# Designing a nanobody against nucleoid-associated protein IAA97_09590

The target is nucleoid-associated protein IAA97_09590 from Candidatus Ornithospirochaeta, possibly just one domain of it.

Target sequence: MFPNMNPFELMKTMGSIQSQMKTIKEELSKITATGSAGAGLVEATVNGEFMVQKITISDSAMAMNDKGAIEVLTASAINDAINKVKEKTEERSRELLQEIQRKN

Starting nanobody, numbered sequentially along the chain: QVKLQQSGGGLVQPGGSLRLSCAASESISGKYIWGWYRQAPGNQRELVATISSRGRTAYADSVKGRFTISRDNAKNTVYLQMNNLEPGDTAVYYCNLENGVGGLGLEDYWGQGTQVTVSS

Every structure and outcome here is a computational prediction, with nothing measured in a lab.

## Variant 1

Problem: What does L106I/D108E in CDR3 do to the starting design?

Solution: It is predicted to be advantageous and becomes the parent. I106 keeps the target's A75 and S76 and trades N79 for V72. D108 had no steady contact, whereas the longer E108 hydrogen-bonds to the target's G38 backbone. Either substitution could explain the gain.

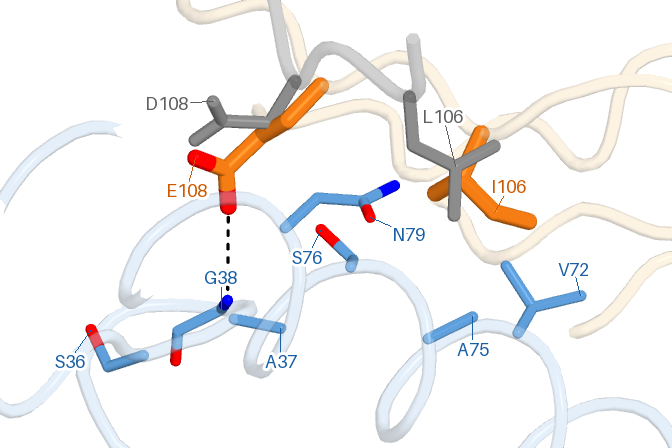
L106I/D108E near target G38, V72, A75 and S76, with old side chains gray, new ones orange and target residues blue. Here and below, any dashes link polar atoms that lie close in one sampled model; a bond that most other predictions lack is treated as absent in the text.

## Variant 2

Problem: How does R56S/I106D, spanning CDR2 and CDR3, compare with this parent?

Solution: The pair is predicted to be damaging. S56 hydrogen-bonds to target D66 but loses M64 and the N65 backbone. D106 gives up the target's V72, A75 and S76, a largely nonpolar patch that probably suits a carboxylate poorly.

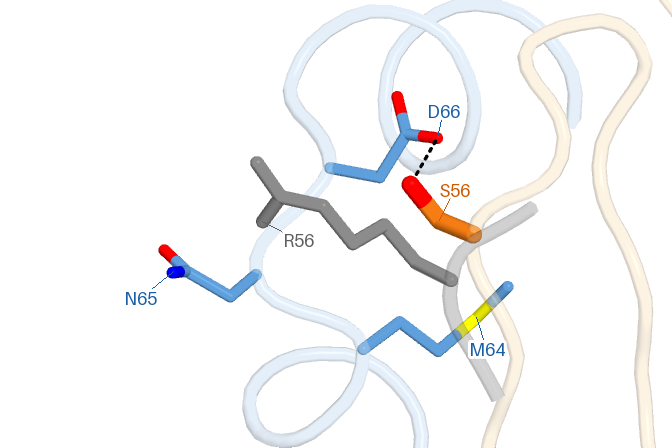
R56S beside target M64, N65 and D66.

## Variant 3

Problem: What follows from I51V/I106F, in the same two loops?

Solution: This is predicted to be tolerated, with no clear change, and the parent stays. Binder position 51 loses only a marginal contact. F106 still covers target V72 and A75, exchanging S76 for a backbone hydrogen bond to N79, while binder R54 leaves target D66. An aromatic ring apparently fits at 106.

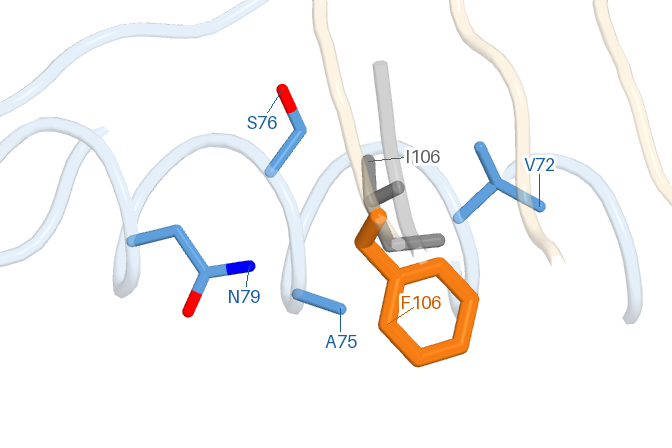
I106F with target V72, A75, S76 and N79.

## Variant 4

Problem: What happens when R54E/E108R reverses two charges?

Solution: The reversals are predicted to be damaging. E54 hardly reaches target D66, plausibly through repulsion. R108 gains a salt bridge to target D80 and hydrogen bonds to S36 and S76. However, both it and binder Y37 lose their bonds to the target's G38 backbone, and binder K31 leaves V72. New contacts need not mean a better design.

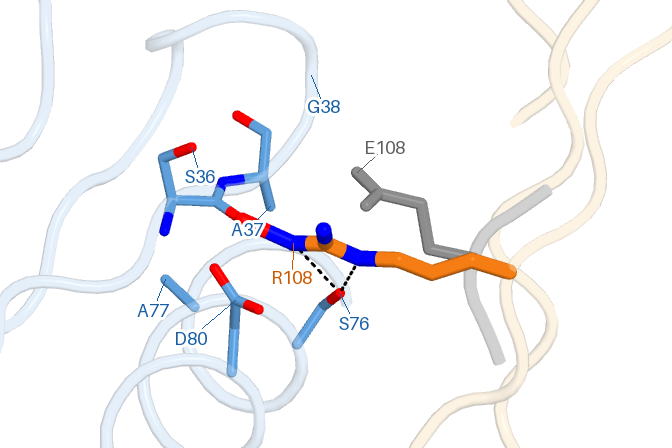
E108R among target S36, G38, S76 and D80.

## Variant 5

Problem: How does I33F/R56T, in CDR1 and CDR2, fare?

Solution: It is predicted to be severely damaging, and no reliable pose emerges. In the parent, I33 nestles against target M64, A69, V72 and L73, where a ring may be too bulky. Threonine may also be too short to replace R56's bond to the target's N65 backbone.

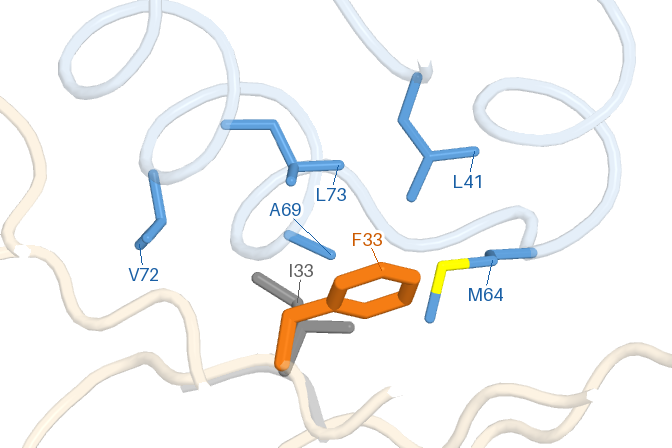
I33F laid onto the parent's pose, with target M64, A69, V72 and L73.

## Variant 6

Problem: What is the effect of R56F/A58R in CDR2 with G100D in CDR3?

Solution: Heavy damage is predicted, with the binder's placement left uncertain. Phenylalanine cannot donate R56's side-chain hydrogen bond. The small A58 and G100 only grazed the target, near M64 and V72 respectively, so larger charged replacements might crowd those nonpolar spots.

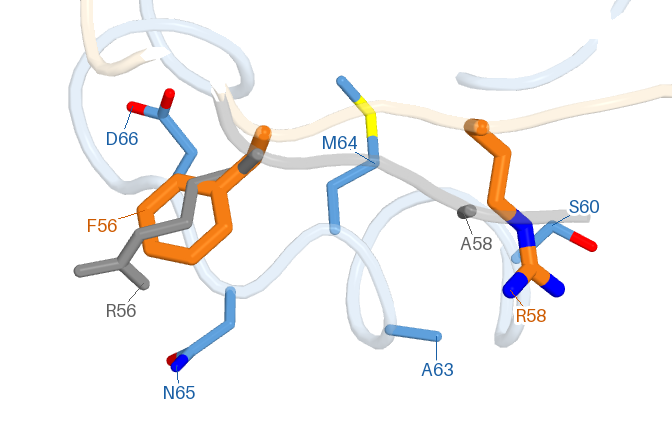
R56F/A58R near target S60, M64, N65 and D66.

## Variant 7

Problem: Where does I106L/E108A leave CDR3?

Solution: The combination is predicted to be damaging. L106 holds target A75 but loses V72 and S76, and A108 cannot bond to the G38 backbone. The contacts gained in variant 1 are both gone.

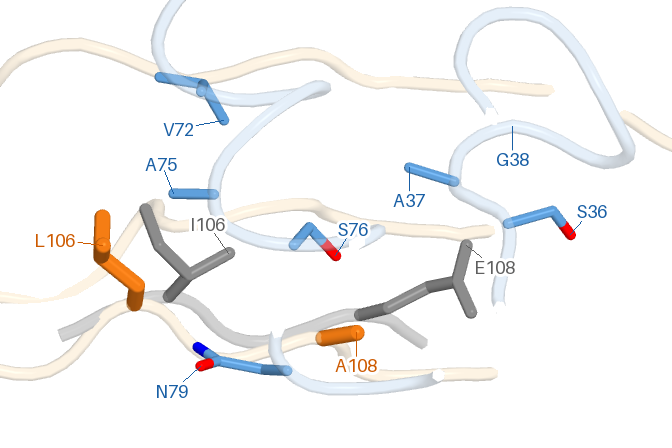
I106L/E108A with target G38, V72, A75 and S76.

## Variant 8

Problem: What comes of K31Q in CDR1 with E98Q/G100L in CDR3?

Solution: These substitutions are predicted to be damaging. Neutral Q31 loses the salt bridge to target E71 and the contact with V72. Q98 keeps its hydrogen bond to target S76 but releases A37, G38 and L73. L100, like the glycine, only brushes V72.

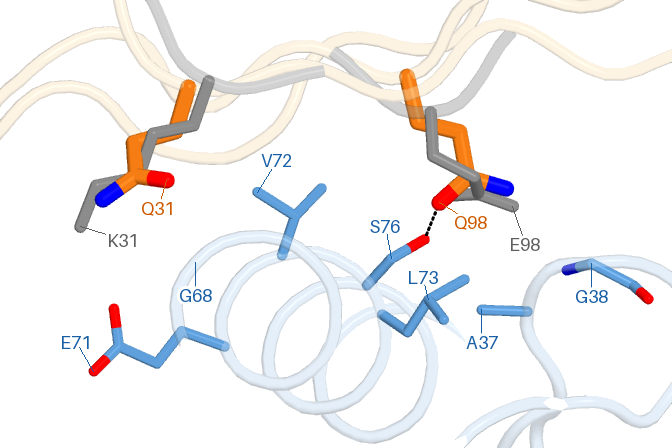
K31Q/E98Q with target A37, G38, E71, V72, L73 and S76.

## Variant 9

Problem: How does the design respond to I33G in CDR1 and T50R in CDR2?

Solution: The variant is predicted to be strongly damaging and has no dependable pose. Glycine removes the side chain that met target A69, V72 and L73. Arginine puts bulk and charge where T50 lay against target M64. Either could disrupt this hydrophobic region.

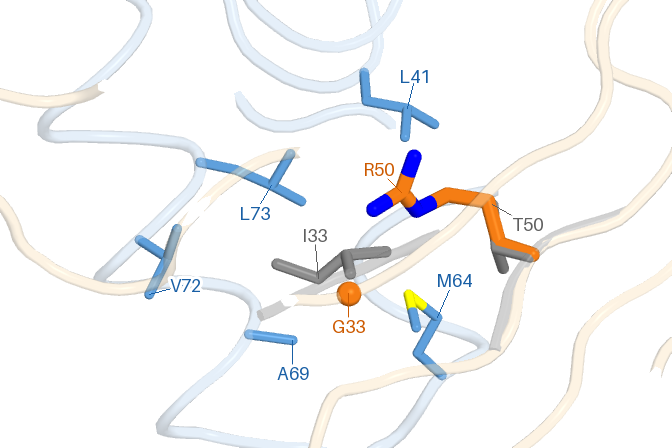
I33G/T50R laid onto the parent's pose, near target M64, A69, V72 and L73.

## Variant 10

Problem: What about I33L in CDR1 with G105F in CDR3?

Solution: This pair is predicted to be advantageous and is carried forward. L33 keeps only target A69 and L73, and F105 just grazes N79, so direct contacts hardly explain the gain. The interface may settle differently: binder R45 reaches target A39, E98 reaches V72, and the I106 backbone bonds to N79, although R54 leaves D66.

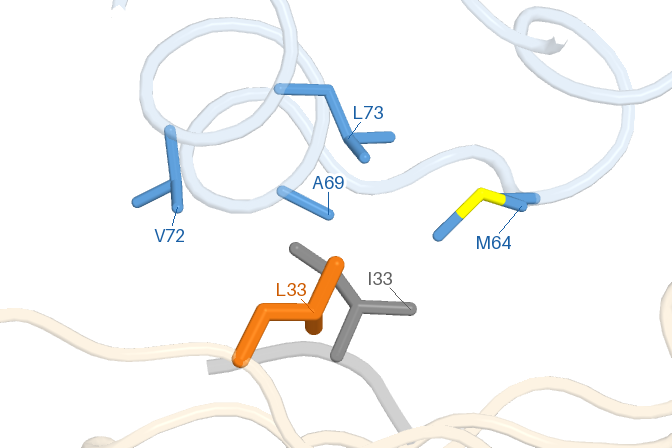
I33L against target M64, A69, V72 and L73.

## Variant 11

Problem: How does the new parent take K31D/L33I in CDR1 with I106L?

Solution: The trio is predicted to be very damaging. D31 replaces the salt bridge to target E71 with a like charge, and L106 retains only A75. I33 adds target V72, but binder E98 loses it, and framework R45 and L47 lose target A39 and L41.

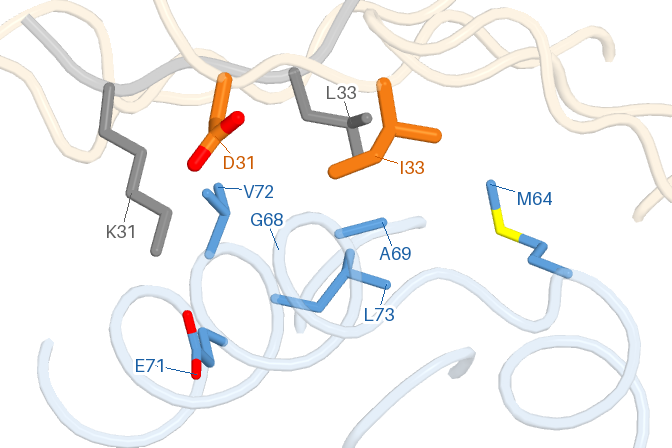
K31D/L33I near target A69, E71, V72 and L73.

## Variant 12

Problem: What does R56Q/F105S do in CDR2 and CDR3?

Solution: It is predicted to be severely damaging. Q56 stays against target D66 but lacks both the positive charge and the N65 backbone bond. S105 makes no lasting contact, and binder I106, E108 and W110 lose target V72, A37 and G38, respectively. The ring at 105 may have been supporting the loop.

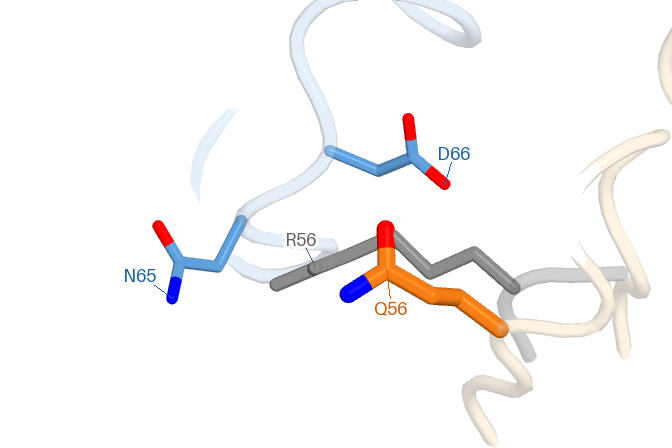
R56Q beside target N65 and D66.

## Variant 13

Problem: What is the result of E98D/E108H within CDR3?

Solution: A strongly damaging effect is predicted, without a trustworthy pose. The parent's E98 bonds to target S76 and lies along V72 and L73, while E108 bonds to the G38 backbone. Aspartate may fall short, and histidine offers a different bonding geometry.

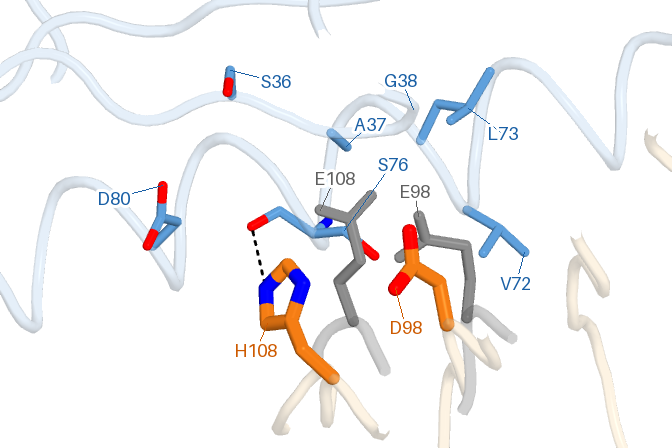
E98D/E108H with target G38, V72, L73 and S76.

## Variant 14

Problem: How does L33I/E108N, in CDR1 and CDR3, compare?

Solution: It is predicted to be damaging. I33 touches more of the target, adding M64 and V72, but the shorter N108 loses A37 and G38. The indirect contact changes of variant 10 also reverse despite F105 remaining, which hints that L33 contributed to them.

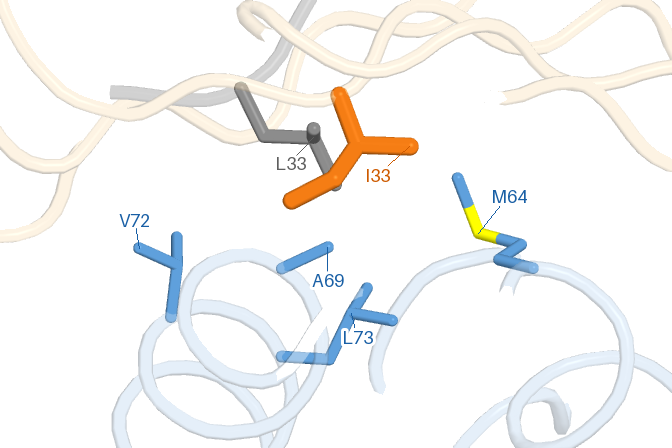
L33I with target M64, A69, V72 and L73.

## Variant 15

Problem: What happens with L33T/E98R, in those same loops?

Solution: The two are predicted to be highly damaging, leaving the pose unresolved. Threonine offers less nonpolar surface to target A69 and L73. Arginine reverses the charge at binder position 98 and may not fit beside target V72, L73 and S76.

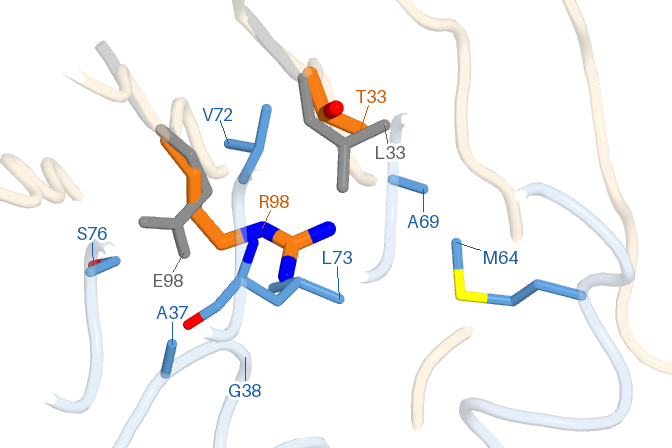
L33T/E98R laid onto the parent's pose, near target A69, V72, L73 and S76.

## Variant 16

Problem: What do S52R/R56K in CDR2 and E107K in CDR3 bring?

Solution: The set is predicted to be advantageous and becomes the parent. S52 scarcely met target D66, whereas R52 forms a salt bridge with it and rests on G68 and A69. K56 preserves the N65 backbone bond, K107 still only skims S76, and binder L33 gains target V72. The salt bridge is a plausible cause, though no variant isolates it.

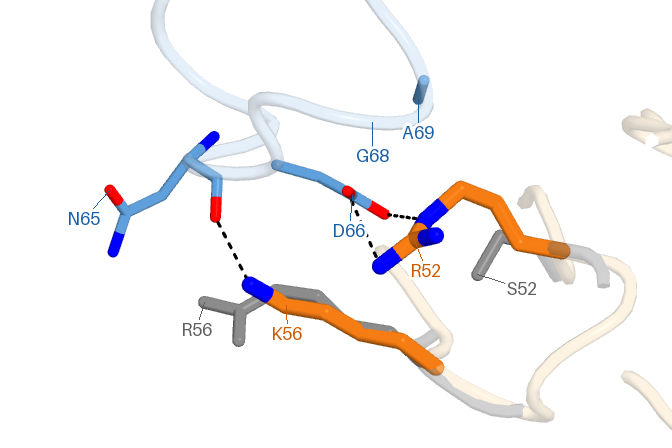
S52R/R56K with target N65, D66, G68 and A69.

## Variant 17

Problem: How does this parent handle A58N in CDR2 with E108D?

Solution: The pair is predicted to be damaging. N58 keeps target M64 and adds a hydrogen bond to D66. The shorter D108, however, loses target A37 and G38 and sits near the like-charged D80. Binder E98 shifts from target V72 toward A37 and S76, and I106 loses V72 and S76.

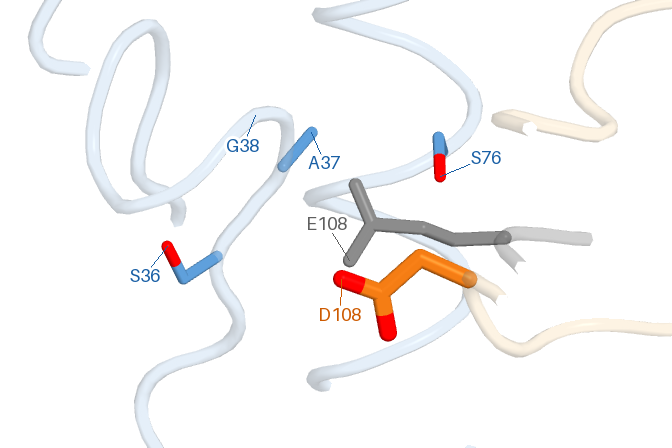
E108D near target S36, A37, G38 and S76.

## Variant 18

Problem: What does L33Q/R52L/F105A, touching all three CDRs, do?

Solution: It is predicted to be severely damaging, and no credible pose is found. Q33 brings a polar amide to the target's A69, V72 and L73 patch, L52 cannot pair with D66, and A105 removes the ring that lay on N79. Their separate costs are unknown.

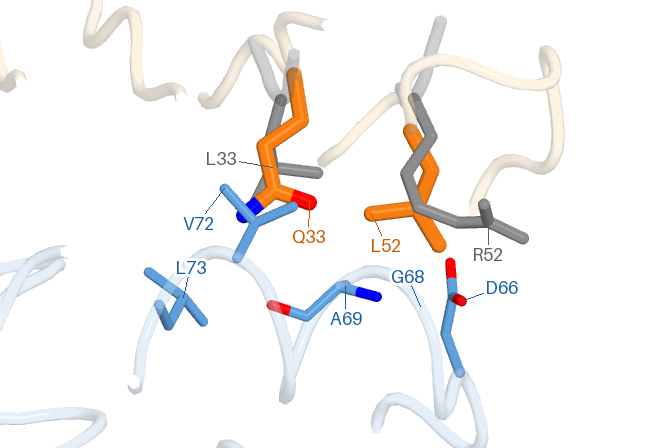
L33Q/R52L laid onto the parent's pose, with target D66, A69, V72 and L73.

## Variant 19

Problem: What follows from R52L in CDR2 with I106Y/K107S in CDR3?

Solution: Here the prediction is strongly damaging, with no convincing placement. L52 again forfeits the salt bridge to target D66. Because F106 was tolerated earlier and K107 hardly touched the target, position 52 is a reasonable suspect, though tyrosine's hydroxyl could also interfere.

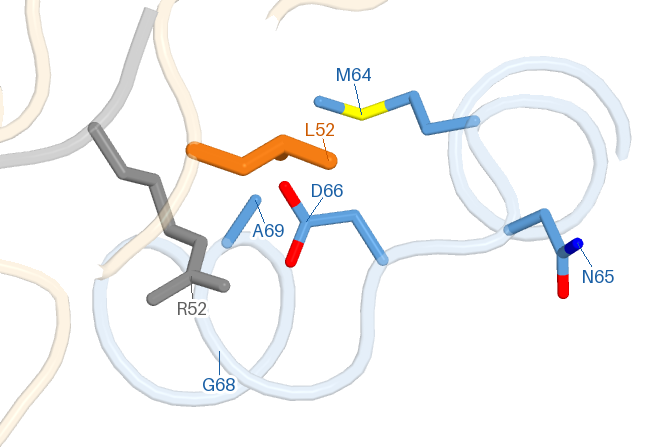
R52L laid onto the parent's pose, beside target D66, G68 and A69.

## What this target wants

The best design is variant 16, carrying I33L/S52R/R56K/G105F/L106I/E107K/D108E. It is predicted to be far better than the start, with moderate confidence in the modelled interface.

Final sequence: QVKLQQSGGGLVQPGGSLRLSCAASESISGKYLWGWYRQAPGNQRELVATIRSRGKTAYADSVKGRFTISRDNAKNTVYLQMNNLEPGDTAVYYCNLENGVGGLFIKEYWGQGTQVTVSS

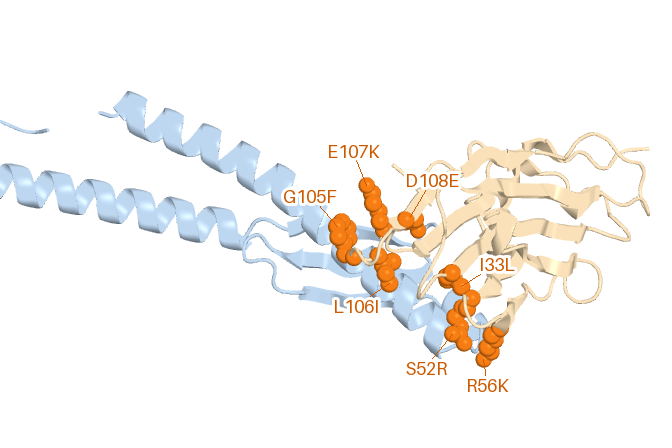
The whole final complex, target pale blue and binder pale orange, with side chains that differ from the start as orange spheres.

Since substitutions always came in groups, preferences at single positions are inferences. The predictions favor nonpolar cover for the target's helical A69, V72, L73 and A75, supplied by binder L33 and I106, with F105 beside target N79. Small binder residues T50 and A58 meet target M64, while framework Y37, R45, L47 and W110 cover the region around target G38, A39 and L41.

Around this core, the predictions favor long positive side chains: binder K31 for target E71, R52 for D66, and lysine or arginine at 56 for the N65 backbone. They also favor glutamate at binder positions 98 and 108, reaching target S76 and the G38 backbone.

They disfavor aromatic, polar or absent side chains at binder position 33, aspartate or leucine at 106, loss of positive charge at 31, 52 or 56, and shortening or replacing either glutamate.